Client: The target is a glutaredoxin domain-containing protein from Mesangiospermae: MALVTRLGSEYPVVIFSKSSCSMSHSIKSLLSSFGANLRVYEIDEDSNGQQMETELKALGRKPSVPAVFIGQELIGGSNEIFSLHLKGKLVPLLLNANAIWL

The starting nanobody, numbered sequentially rather than by an antibody scheme, is: QWQLVESGGGLVQAGGSLRLSCTASGFTSDDVANGWYRQTAGNEREWVALINRSLETLYADSVKGRFTISRDNAKNTVYLQMNSLKPEDTAVYYCTALDRNYRRLTVDKYWGQGTPVTVSS

Here is the predicted structure of the unmutated complex.
Amino acid sequence: MALVTRLGSEYPVVIFSKSSCSMSHSIKSLLSSFGANLRVYEIDEDSNGQQMETELKALGRKPSVPAVFIGQELIGGSNEIFSLHLKGKLVPLLLNANAIWL
Amino acid sequence: QWQLVESGGGLVQAGGSLRLSCTASGFTSDDVANGWYRQTAGNEREWVALINRSLETLYADSVKGRFTISRDNAKNTVYLQMNSLKPEDTAVYYCTALDRNYRRLTVDKYWGQGTPVTVSS
């Protein structure tokens, strides 16, 4: 838990993904479209990737990626992010985390 | 240091219009974005609109189509044109400036004092 929680808390928006995952690309594109600065960890390319995946599963992620932290809080994956967007709550969340400008 | 002064608030009947102004000074970057938030008693500030220096805009769903944010770069002034006003738009409106911090990947926010808007039925 300590590794992904620490890494997820270091920047306003942190994404754990796999380079092979198309859903991670969609989330990155959506967040980038609002001018969010993203810190991305590609766990299939990271030397600590197995530890990260184990820790994300322990935090309740199924599948382990994508996993998005906003404002030091684990928000979830694509379903949670797109749901917030459709409800008009994603941009306010990013603004409250000091993550976004145009 | 950023200084933001709002004006243009007041009392207006439902269905009416009001234009808020915000004059800014102390800019340190051309990449500053400006925005409007609003706050009702007992609640957190709610985001309303954003504009950058390239005039790209973003609106909260609750105001889309009714409110227009604009910017006069020569006057360092940001406007919020509020049309088709509803009683639920009643709030204190705050101007903000959002200055980028590229090293920390974050935004520093600066606030005005607020201008009250009351929309009567």

Consultant: All the structures and binding outcomes discussed here are computed predictions, not measurements.

Client: Does V107Y in the binder compromise recognition of the target?

Consultant: Yes, predicted recognition is compromised. In CDR3, Val107 makes a backbone-to-backbone hydrogen bond with target Asn98 and rests against both Asn98 and Trp101. With tyrosine, no reliable binding arrangement emerges, perhaps because the ring is too bulky.

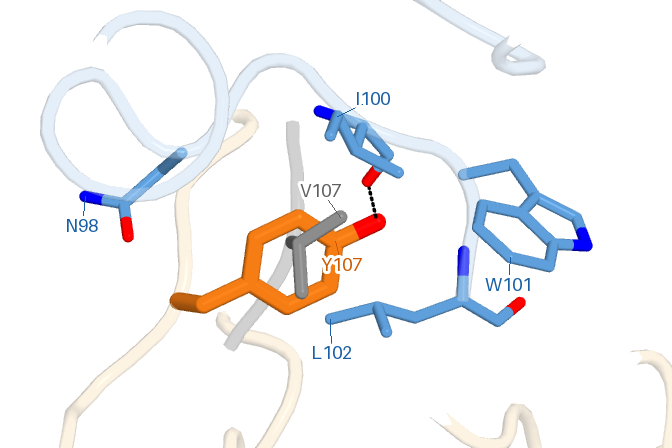
V107Y is shown near target Asn98 and Trp101, with the old side chain gray, the new one orange and target residues blue. The close-ups each come from a single predicted structure, whose polar contacts are dashed; the text goes by what most predictions agree on, which may be fewer bonds.

Client: Would E56V be a step backward for this binder?

Consultant: Yes, modelled binding worsens. Glu56, in CDR2, only grazes target Leu102, yet the valine variant cannot be placed with confidence. So slight a contact does not explain the loss.

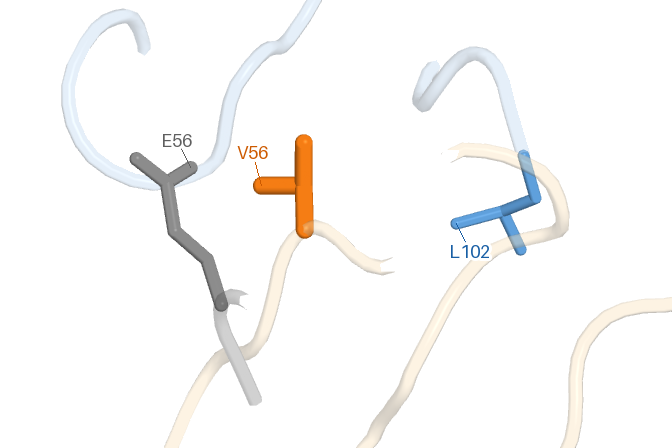
E56V is shown beside target Leu102.

Client: Evaluate the effect of L58N on affinity.

Consultant: Predicted affinity decreases, so the start remains the running best. Leu58 in CDR2 lies against a hydrophobic patch of target Phe34, Val91 and Leu102. Asparagine leaves the docking uncertain, plausibly because a shorter, polar side chain covers that patch poorly.

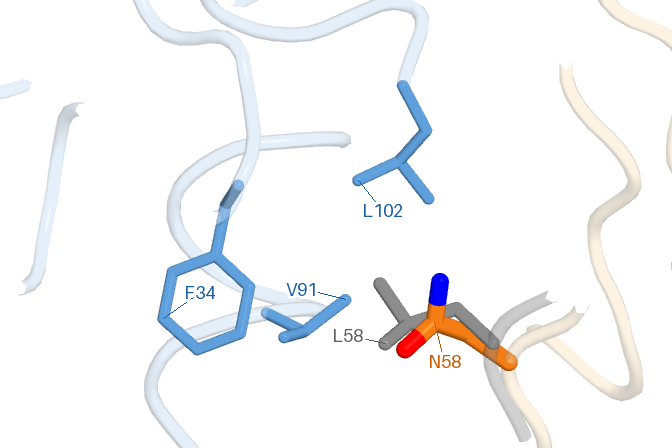
L58N is shown with target Phe34, Val91 and Leu102.

Client: What is the expected binding outcome of L105H?

Consultant: Probably improved binding, and this design becomes the running best. Leu105 in CDR3 touches target Tyr11 and Asn37. Histidine keeps the Tyr11 contact, where its ring may suit an aromatic neighbour, and its backbone hydrogen-bonds to Asn37.

Elsewhere, binder Arg100 gains a hydrogen bond to the backbone of target Trp101, while binder Thr106 meets target Pro12 and loses its bond to the backbone of target Asn98. Binder Leu50 and Leu58 lose contact with target Leu95 and Leu102, respectively. The benefit may come from this wider shift.

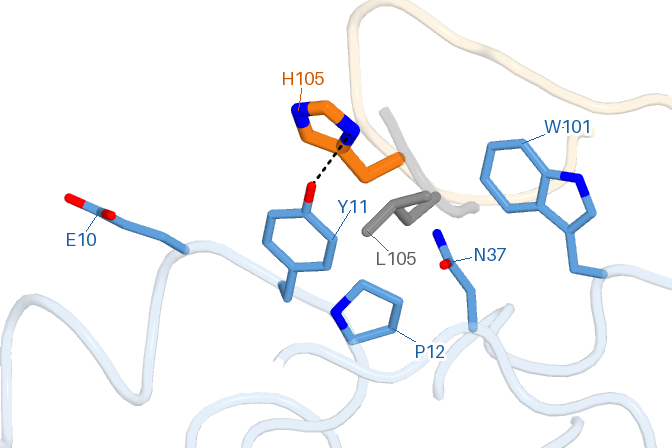
L105H is shown with target Tyr11, Pro12 and Asn37.

Client: R100F on top of that: good idea or bad idea for binding?

Consultant: Bad idea; predicted binding drops sharply. Arg100, in CDR3, lies against target Trp101 and hydrogen-bonds to its backbone. A phenylalanine side chain cannot make that bond, which may be why no dependable complex emerges.

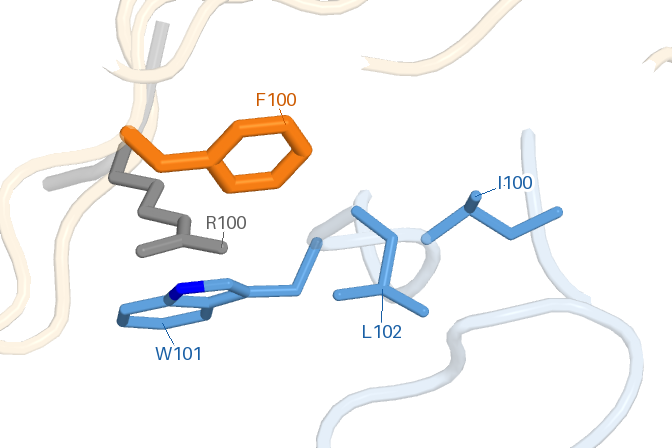
R100F is overlaid on the earlier design's pose, near target Ile100, Trp101 and Leu102.

Client: Does R100S compromise recognition?

Consultant: Yes, severely, in the prediction, and the binder's placement becomes unclear. Serine is polar, but probably too short to reproduce arginine's contacts with target Trp101.

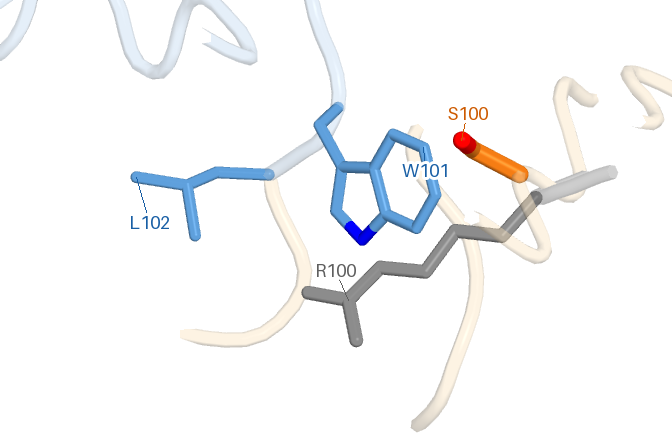
R100S is overlaid on the earlier pose, beside target Trp101 and Leu102.

Client: Would R100P be a step backward?

Consultant: Yes, computed binding worsens greatly, with no convincing fit. Proline has no hydrogen bond donor to offer target Trp101, and may also distort the binder's loop.

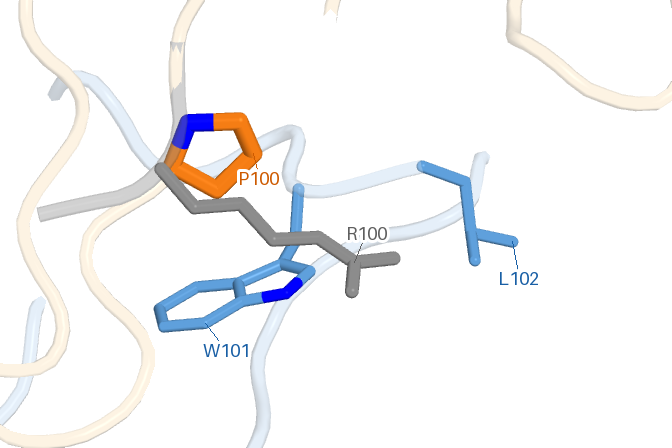
R100P is laid onto the earlier pose, with target Trp101 and Leu102.

Client: Evaluate the effect of V107N on affinity.

Consultant: Predicted affinity decreases steeply, and the docking is unresolved. Asparagine is near valine's size but polar. Taken with tyrosine, this suggests that the spot against target Asn98 and Trp101 prefers something compact and nonpolar.

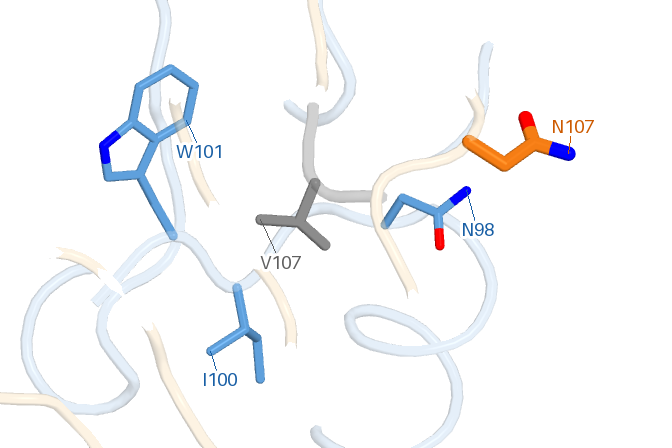
V107N is overlaid on the earlier pose, near target Asn98, Ile100 and Trp101.

Client: What is the expected outcome of R100Y?

Consultant: Probably much diminished binding. Tyrosine could in principle stack on target Trp101 and donate a hydrogen bond, yet no trustworthy arrangement appears. Its rigid ring presumably cannot position a donor as flexible arginine does.

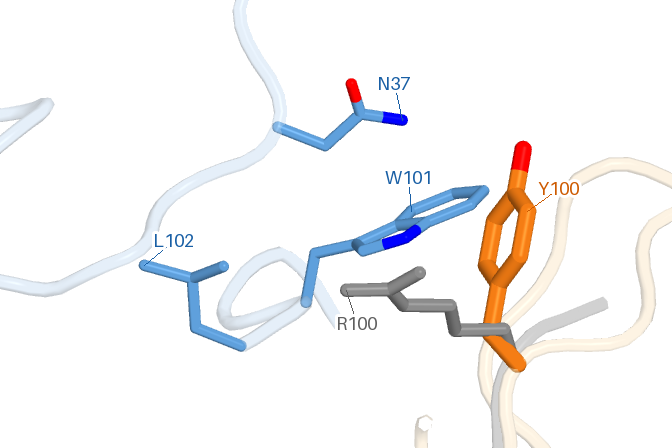
R100Y is laid onto the earlier pose, with target Asn37, Trp101 and Leu102.

Client: T106L: good idea or bad idea?

Consultant: Bad idea; modelled binding drops a long way. Thr106 in CDR3 sits against target Pro12 and Asn98, whereas the leucine variant has no well-defined placement. A larger, wholly nonpolar side chain may fit this partly polar site badly.

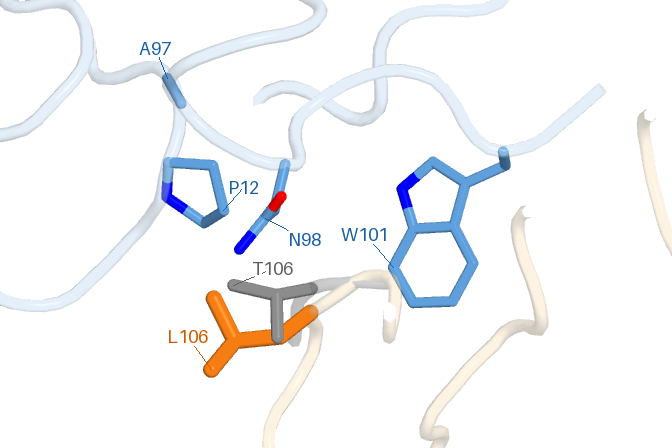
T106L is shown with target Pro12, Ala97 and Asn98.

Client: Does H105G compromise recognition?

Consultant: Yes, predicted recognition suffers. Glycine keeps the backbone hydrogen bond to target Asn37 but loses the contact with target Tyr11, which suggests that histidine's side chain contributes in its own right.

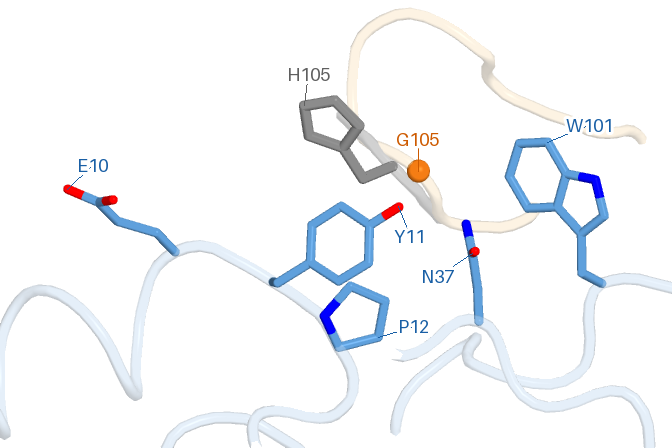
H105G is shown with target Tyr11 and Asn37.

Client: Would R100I be a step backward?

Consultant: Yes, binding is predicted to be far worse, with no settled orientation. Isoleucine offers hydrophobic surface but no side-chain bond to the backbone of target Trp101. All the replacements here fit the idea that this position needs reach, flexibility and a donor together.

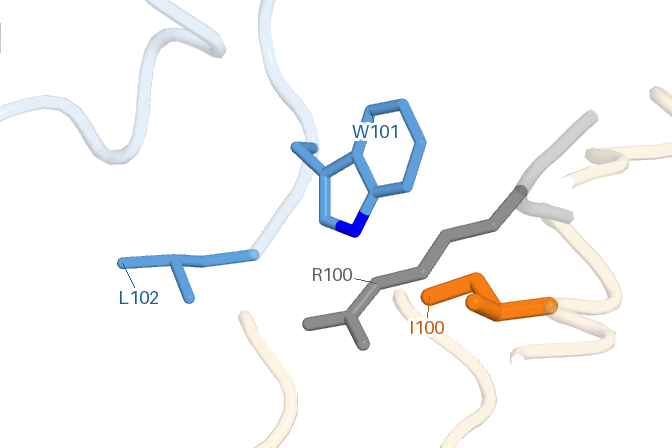
R100I is overlaid on the earlier pose, beside target Trp101 and Leu102.

Client: Evaluate the effect of L58V on affinity.

Consultant: Computed affinity decreases greatly. In the running best, Leu58 leans on target Phe34; with valine, the complex is uncertain. Hydrophobicity alone seems insufficient, and valine, like asparagine, may lack leucine's nonpolar reach.

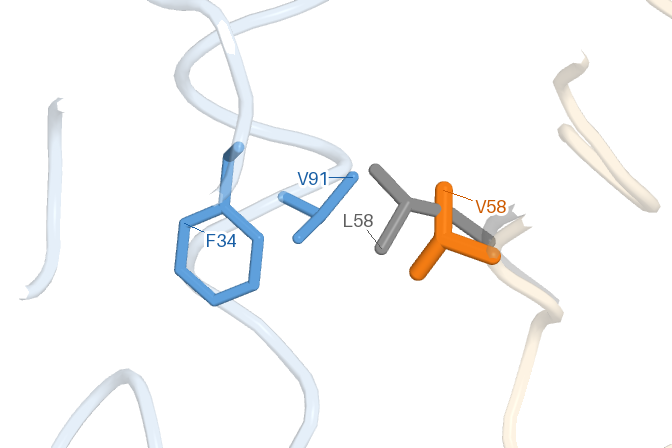
L58V is laid onto the earlier pose, near target Phe34 and Val91.

Client: What is the expected outcome of E56Y?

Consultant: Probably much improved binding, and it joins L105H in the running best. Glu56 has no consistent target contact at this stage, and tyrosine only brushes target Ser33. However, binder Arg53 gains hydrogen bonds to the backbones of target Trp101 and Leu102.

The effect may therefore be indirect, with the ring helping to position CDR2. Valine also removes the charge but fares worse in the starting design, so charge removal alone is an unlikely explanation.

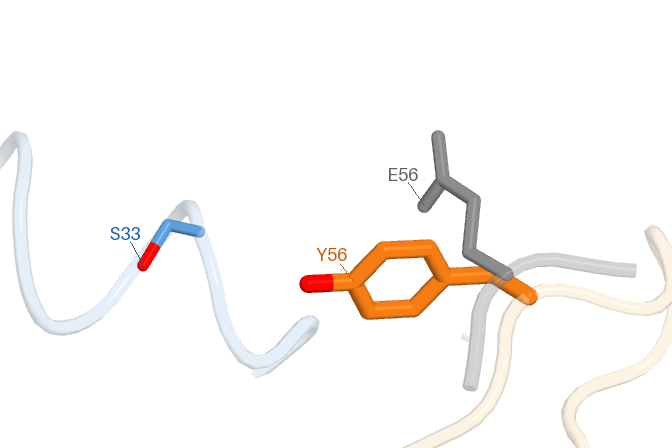
E56Y is shown beside target Ser33.

Client: T106R: good idea or bad idea?

Consultant: Good idea; predicted affinity rises, and the substitution is carried forward. Where threonine touches target Pro12 and Asn98, arginine lies along target Tyr11 and Pro12 and hydrogen-bonds to the backbones of target Ser9 and Glu10. Binder Leu50 loses a contact with target Ile100. Arginine's polar tip probably reaches carbonyls exposed at the end of the target's helix, which leucine cannot bond to.

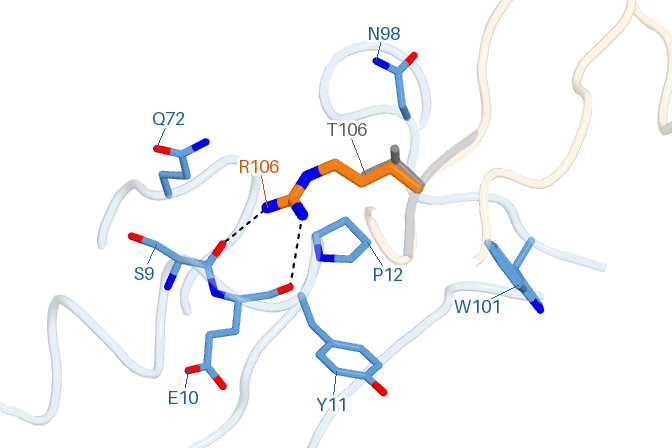
T106R is shown with target Ser9, Glu10, Tyr11 and Pro12.

Client: Does H105L now compromise recognition?

Consultant: Yes, predicted recognition is badly compromised. His105 contacts target Tyr11 and bonds through its backbone to target Asn37, and restoring leucine leaves no reliable docking. Since leucine is accommodated in the starting design, the remodelled interface may depend more on histidine, though the contacts do not show why.

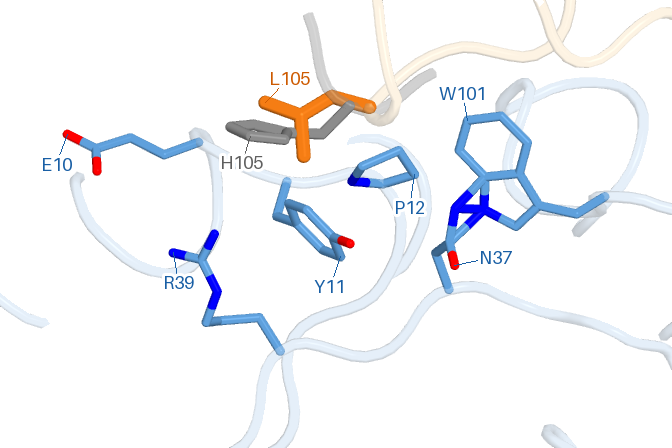
H105L is shown with target Tyr11, Asn37 and Arg39.

Client: Which design ranks highest overall?

Consultant: The one combining E56Y, L105H and T106R. It has a confidently modelled interface and is predicted to bind far better than the start: QWQLVESGGGLVQAGGSLRLSCTASGFTSDDVANGWYRQTAGNEREWVALINRSLYTLYADSVKGRFTISRDNAKNTVYLQMNSLKPEDTAVYYCTALDRNYRRHRVDKYWGQGTPVTVSS

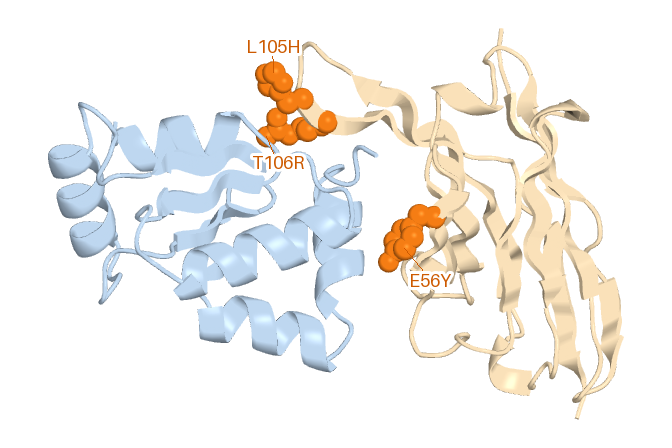
The whole final complex is shown with the target pale blue, the binder pale orange and side chains that differ from the start as orange spheres.

Client: What does this target want from a binder?

Consultant: The predictions favor hydrogen bonds to the target's backbone, supported by close packing. Binder arginines supply many of them: Arg53 to target Trp101 and Leu102, Arg100 to Trp101, and Arg106 to Ser9 and Glu10. They also favor binder His105 against target Tyr11, compact Val107 against target Asn98 and Trp101, Leu58 against target Phe34, and tyrosine at binder position 56, apparently as indirect support.

Other modelled contacts are untested by substitution. Framework Trp47 covers target Val91, Pro92 and Leu95; binder Asn52 and Tyr102 touch target Leu102 and Trp101, respectively; and binder Lys109 bonds to target Asn98 and the Leu95 backbone.

On the binder, the predictions argue against replacing Arg100, shortening Leu58, bulky or polar residues at 107, leucine or glycine at 105, leucine at 106 and valine at 56.